# Tuning a minibinder against a ubiquitin-like protease domain protein

The target is a ubiquitin-like protease family profile domain-containing protein from Mesangiospermae.

Target sequence: MRKSKADEKILSYNDVVLRRSDLHILSGPYFLNDRIIEFYFSYLSSCHPSQDILLVPPSIAFWIIQCPVAEALGDFIEPLHLPDKTLVIFPVNDNDDVDRAEGGSHWSLLAYYRNANLFVHHDSCRSMNAAPAKQLYKGIAGYMGSSGSASEASFLECTNSPMQDNGYDCGLYATAIARVICNWHVNHKNADTNDLWFSAVKEQVSPSAVASMRGEILALIRDLMARH

Starting binder: RRRRLSEAQQQRKYFRAARYNMREFHRRFKRNPAFRKIFKNADNMSDEEVEQLLDDNDEYLDDDDRRFFLNFVEFRKFFRRDDDDDDDDDQ

Backbone model:
Amino acid sequence: MRKSKADEKILSYNDVVLRRSDLHILSGPYFLNDRIIEFYFSYLSSCHPSQDILLVPPSIAFWIIQCPVAEALGDFIEPLHLPDKTLVIFPVNDNDDVDRAEGGSHWSLLAYYRNANLFVHHDSCRSMNAAPAKQLYKGIAGYMGSSGSASEASFLECTNSPMQDNGYDCGLYATAIARVICNWHVNHKNADTNDLWFSAVKEQVSPSAVASMRGEILALIRDLMARH
Amino acid sequence: RRRRLSEAQQQRKYFRAARYNMREFHRRFKRNPAFRKIFKNADNMSDEEVEQLLDDNDEYLDDDDRRFFLNFVEFRKFFRRDDDDDDDDDQ
């Protein structure tokens, strides 16, 4: 059988196509796939229409990591207009198989903030993705533009990120952290920037909040299906 | 051109095109070492110069590789920032 019920297209949201198998993933204790991450990133973008925030799709972040020729990176990165962005958020996956869209086992998050000129890696599994996150940083840092003659952006592996307490919620931790960072940026009142989003992330991204978020994403998809 | 895409619409259009081009780019670089050399030589070339480059390397490219390379050059041009009179607004 070339096409199963699991492959049935159930929703197209901002050109992200979700399938029935994606509902199954959200309904149980399963790893999120790149389609669900991309869907939620697209949803967050719609909630925060500010032009200075960029939420990068998983496939784009993956190909920046896996690009076989450094000279080609510019062709894929230039259209992102990174110098115009204050906040740029990348999902990080440990997939190293370019022929498989769903080959990885762990999601984490890399976030750039222009005012600190800093990339921060949040990993709910003790820096498991530090290597692919560092590779993404090395591929992208030179394209952020300069704040004058300032040095290239720095990289911080955040050791105090929220930690998952099960083996399958890493994608939900990544999306929850992304949500908190976006809300922090939009609602920031010029308070002390030394702490950035770290207190907000620590306070808001708990195991119970993450468990609730799985149901929230599923409900959101079902509501959108009913309106299309 | 009468209708302009919003920045969000243009970004989504880019993401669709980029997924295809990144996958095909990687597959071809993996399977055809000559493709890497040819790609490096194509930067900033006119359409006529690109066609000549592909003709000069015809023995290393099948018709499918040639078609992809031409499409990739168009992808690059289309998504290139073409707002020279708007550069001041970005600063």

All structures and binding outcomes here are computed predictions, not measurements.

## 1. E7Q and R76N

Binder E7 forms a salt bridge with target K85, and binder R76 forms one with target D75. With both substitutions, predicted binding weakens relative to the starting binder, which remains the parent sequence.

Q7 rests against target Q51 and N76 still touches D75, but both bridges disappear, as does one between binder K40 and target E71. Lost charge pairing may explain the decline, though neither substitution is isolated.

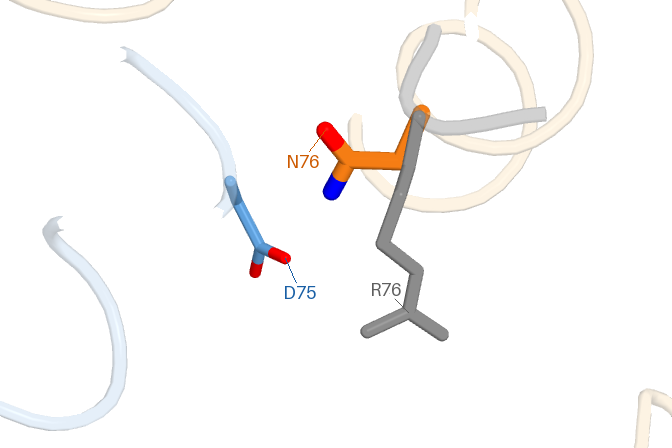
R76N beside target D75, with the old side chain gray, the new one orange and the target blue. These views use one predicted model apiece and draw its polar contacts as dashes; the discussion ignores those that don't recur across predictions.

## 2. N21H

Binder N21 only grazes target F76. Toward the target, the N21H variant is predicted to be neither stronger nor weaker than the parent sequence, and is not kept.

Histidine lies against F76 and binder R36 gains a backbone hydrogen bond to target P68, but the K40 bridge to target E71 goes. These changes may cancel.

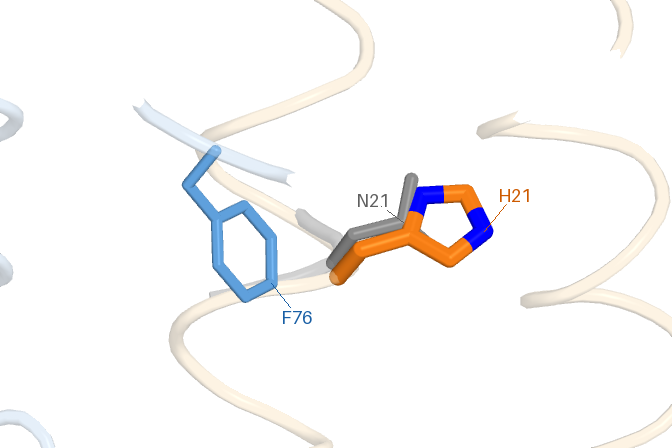
N21H with target F76.

## 3. E7M

This candidate replaces only binder E7, the partner of target K85. With E7M in place, the model suggests similar binding, so the parent sequence stands.

Methionine touches target Q51, and the K85 bridge seems dispensable. That casts suspicion on R76N in the first candidate, without proving it responsible.

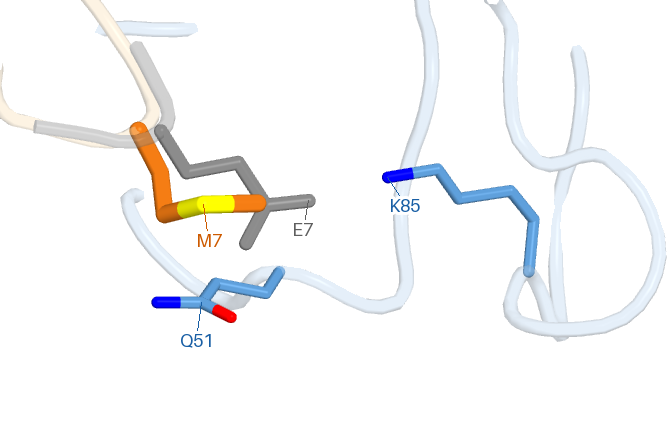
E7M with target Q51 and K85.

## 4. R36L

Binder R36, in helix 2, leans on target V69. The prediction for R36L is essentially unaltered binding, and arginine stays.

Leucine keeps the V69 contact, which probably needs only a stretch of hydrocarbon, something both side chains supply.

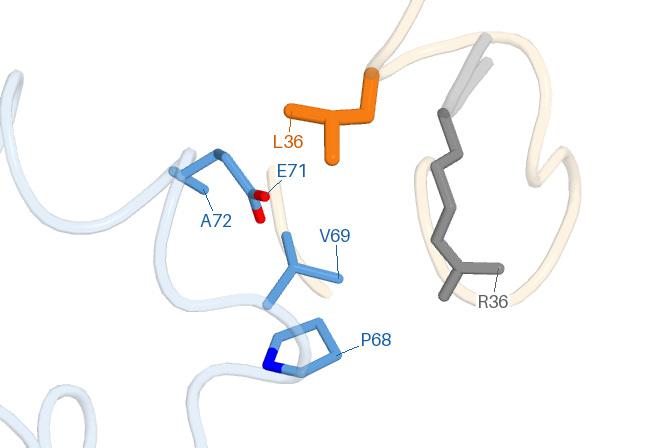
R36L with target P68, V69, E71 and A72.

## 5. Y14F

Binder Y14, in helix 1, touches target P79 and L80 and hydrogen-bonds to the backbone of target F76. The binder with Y14F is predicted to outbind the parent sequence and takes its place.

Phenylalanine gives up the hydrogen bond but nestles against all three residues. This hydrophobic patch probably suits a plain ring, since burying a hydroxyl carries a desolvation cost that one hydrogen bond may not repay.

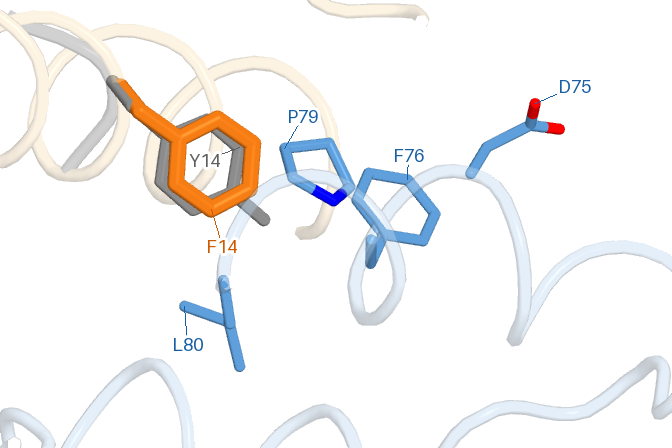
Y14F with target F76, P79 and L80.

## 6. K30L and F75L

Binder K30 pairs with target D99, while binder F75, in helix 4, contacts target F76. Together, K30L and F75L are a large predicted loss for binding and are dropped.

The model cannot place this candidate reliably, so its contacts are unknown. Losing a charge near an acidic loop could matter, as could losing an aromatic contact.

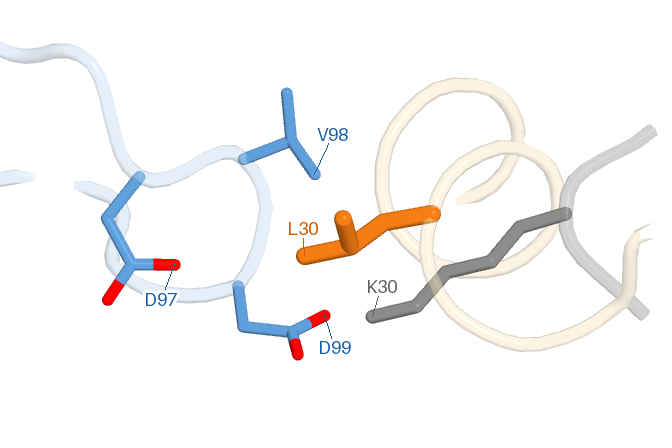
K30L with target D97, V98 and D99.

## 7. R76T and R80L

Binder R76 and R80 both form salt bridges with target D75. With R76T and R80L, predicted binding weakens sharply, and the parent sequence is retained.

No dependable binding arrangement emerges. Taken with the first candidate, this suggests that the acidic surface around D75 favors positive partners, although neither arginine is tested alone.

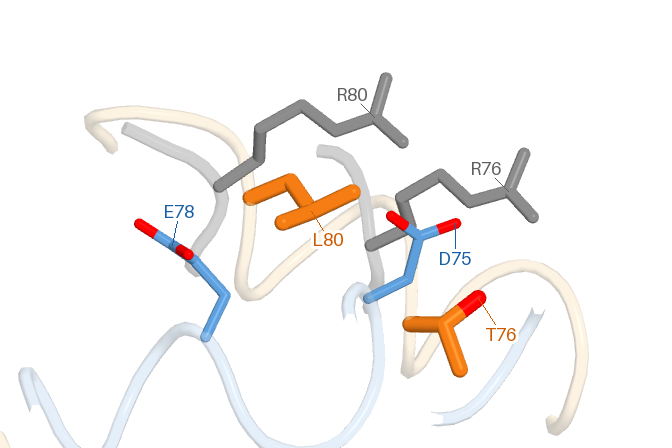
R76T and R80L with target D75 and E78.

## 8. F15L

Binder F15 sits against target P57. The F15L variant is predicted to be a much weaker binder than the parent sequence and is discarded.

Its placement is too uncertain to read contacts from, but here a single substitution is responsible. Aromatic rings stack well on proline, and the smaller, branched leucine probably cannot provide the same flat surface.

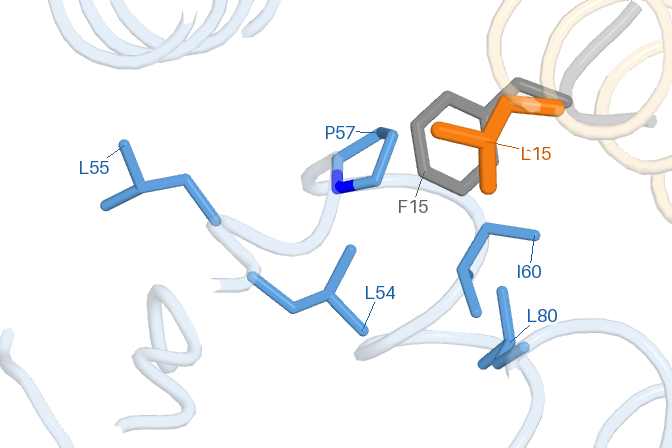
F15L with target P57, I60 and L80.

## 9. R12Q and R19D

Binder R12 touches target N14, and binder R19 forms a salt bridge with target E38 and a hydrogen bond with target S59. With R12Q and R19D in place, the model suggests comparable binding, and neither is adopted.

Q12 now hydrogen-bonds to E38, while D19 touches S59 and hydrogen-bonds to target W63. These replacement polar contacts may explain why even a charge reversal is tolerated.

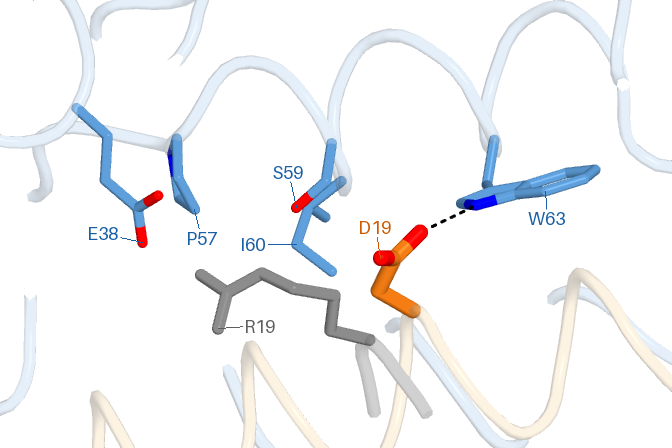
R19D with target E38, S59 and W63.

## 10. N21Y and M22S

In the parent sequence, binder N21 touches target F76, and binder M22 spans target I60, W63 and F76. The prediction for N21Y with M22S is improved binding, and both carry forward.

Y21 lies against F76, while S22 retains W63 and F76. Binder F14 and A18 now reach I60, and A18 also meets F76. A smaller residue at 22 may let helix 1 settle differently, or tyrosine may cover F76 better than histidine did. The two effects cannot be separated.

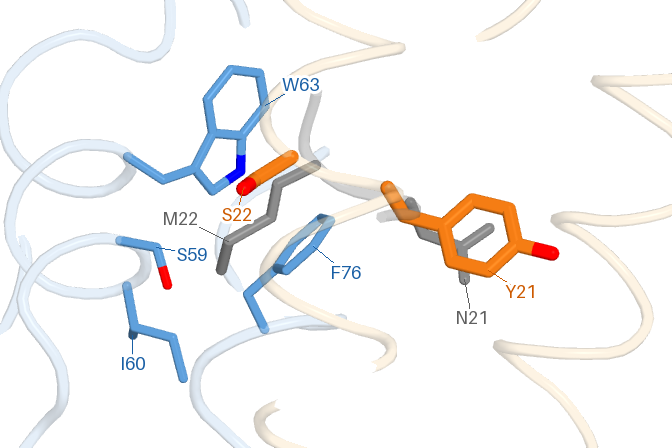
M22S and N21Y with target I60, W63 and F76.

## 11. H26L

Binder H26 contacts target W63 and V98. The binder with H26L is predicted to match the parent sequence, so histidine remains.

Leucine keeps both contacts and adds target F62, Q66 and C67. The contacts do not explain the unchanged outcome, a reminder that touching more residues need not help.

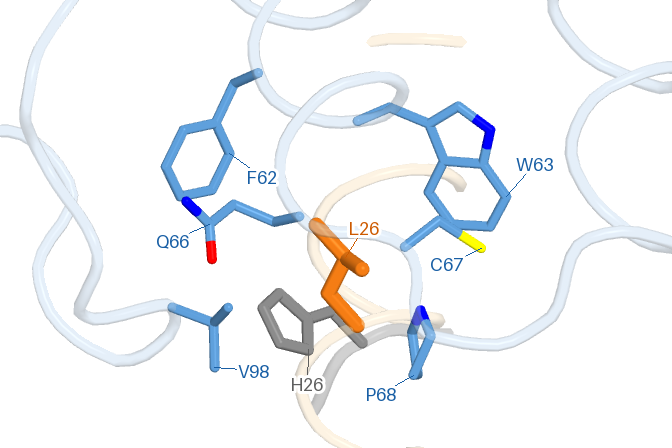
H26L with target F62, W63, Q66, C67 and V98.

## 12. F72Y

Binder F72, in helix 4, lies against target D75 and F76. F72Y is a predicted gain for binding and joins the parent sequence.

Tyrosine preserves both contacts and adds a hydrogen bond to D75, the likely benefit. Compare position 14: a hydroxyl appears useful beside an acidic side chain but costly in a hydrophobic patch.

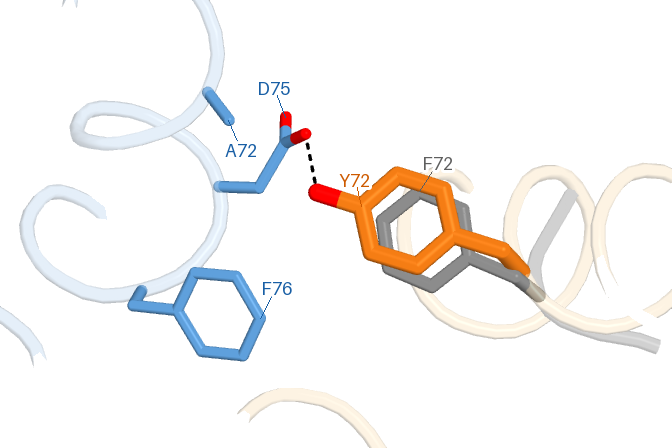
F72Y with target A72, D75 and F76.

## 13. S22T and R36Y

Binder S22 contacts target W63 and F76, while binder R36 only brushes target P68 and V69. With S22T and R36Y, predicted binding falls steeply, and both are rejected.

T22 touches target S59 and hydrogen-bonds to W63 but leaves F76, and Y36 finds no consistent partner. Since methionine also reached F76, threonine's branching near the backbone is a likelier problem than size alone. Tyrosine at 36 could equally be at fault.

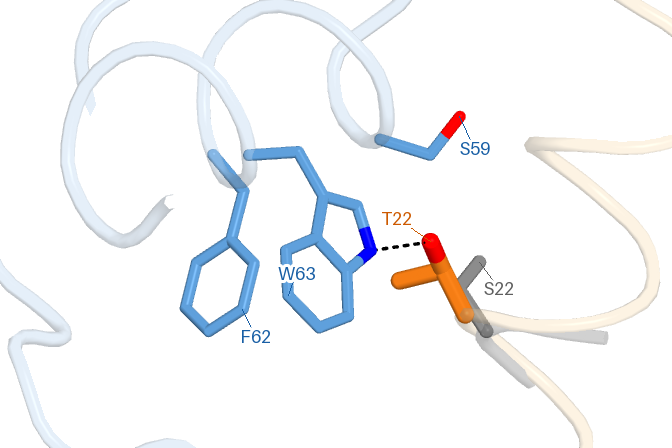
S22T with target S59, F62 and W63, the old binder overlaid on the new pose.

## 14. F25L and D43H

Binder F25 contacts target W63, V69 and A72, and binder D43, in a loop, is at the fringe of target E71. The variant with F25L and D43H is predicted to be the stronger binder and becomes the parent sequence.

L25 rests against target W63 and F76, H43 meets E71, and binder F29 regains contact with W63. Leucine may fit better between the aromatic rings, and removing aspartate may ease repulsion from E71. Either or both could contribute.

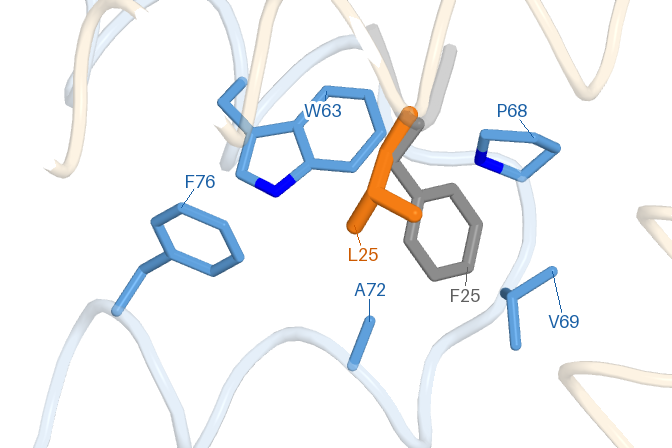
F25L with target W63, V69, A72 and F76.

## 15. K13F and E24M

Neither binder K13 nor E24 touches the target consistently. With K13F and E24M in place, the model suggests much the same binding, and neither is kept.

The new side chains also stay clear of the target, so their added hydrophobic surface probably has nothing to engage.

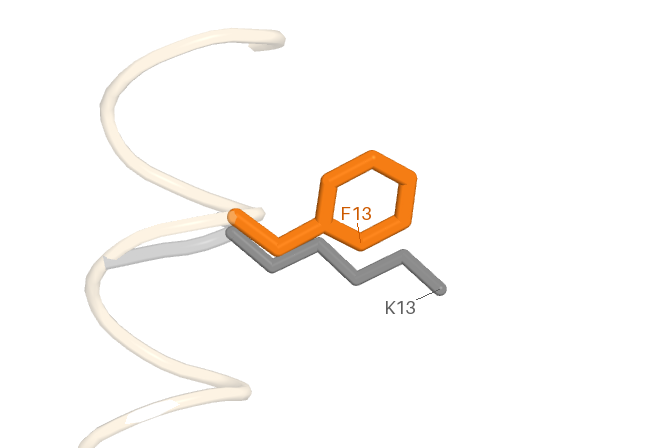
K13F, with no target residue close enough to be drawn.

## What the predictions favor

The best design is candidate 14, carrying Y14F, N21Y, M22S, F25L, D43H and F72Y. It is predicted to bind far better than the starting binder, with a confidently modelled interface.

Final binder: RRRRLSEAQQQRKFFRAARYYSRELHRRFKRNPAFRKIFKNAHNMSDEEVEQLLDDNDEYLDDDDRRFFLNYVEFRKFFRRDDDDDDDDDQ

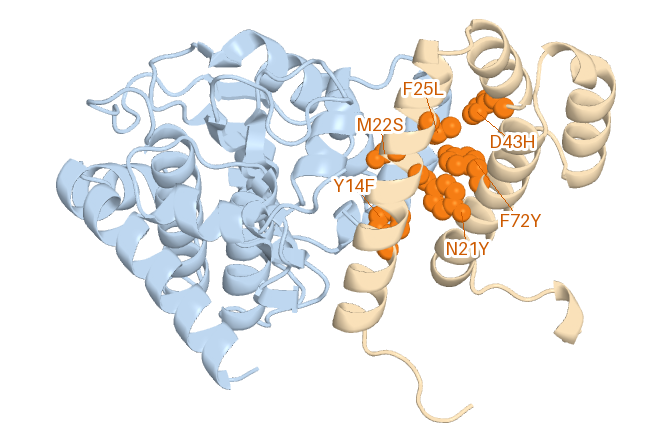
The final complex, with the target pale blue, the binder pale orange and side chains that differ from the start as orange spheres.

Helix 1 of the binder covers a largely hydrophobic surface formed by target P57, I60, W63, F76, P79 and L80. The predictions favor phenylalanine at binder positions 14 and 15, each supported by a single substitution. They also favor tyrosine at 21 paired with serine at 22, and leucine at 25 paired with histidine at 43, beside target E71.

Helix 4 faces target D75, E78 and F76. Here the predictions favor a hydrogen-bonding tyrosine at binder position 72 and, less certainly, keeping R76, R80 and F75. Binder K30 also seems worth keeping near the target's acidic D97 and D99.

Binder positions 7, 12, 19 and 26 tolerate some changes, as does 36 with leucine, while hydrophobic residues at 13 and 24 bring no predicted benefit. Above all, the predictions argue against shrinking binder F15 to leucine, stripping both arginines from beside target D75, and combining K30L with F75L or S22T with R36Y.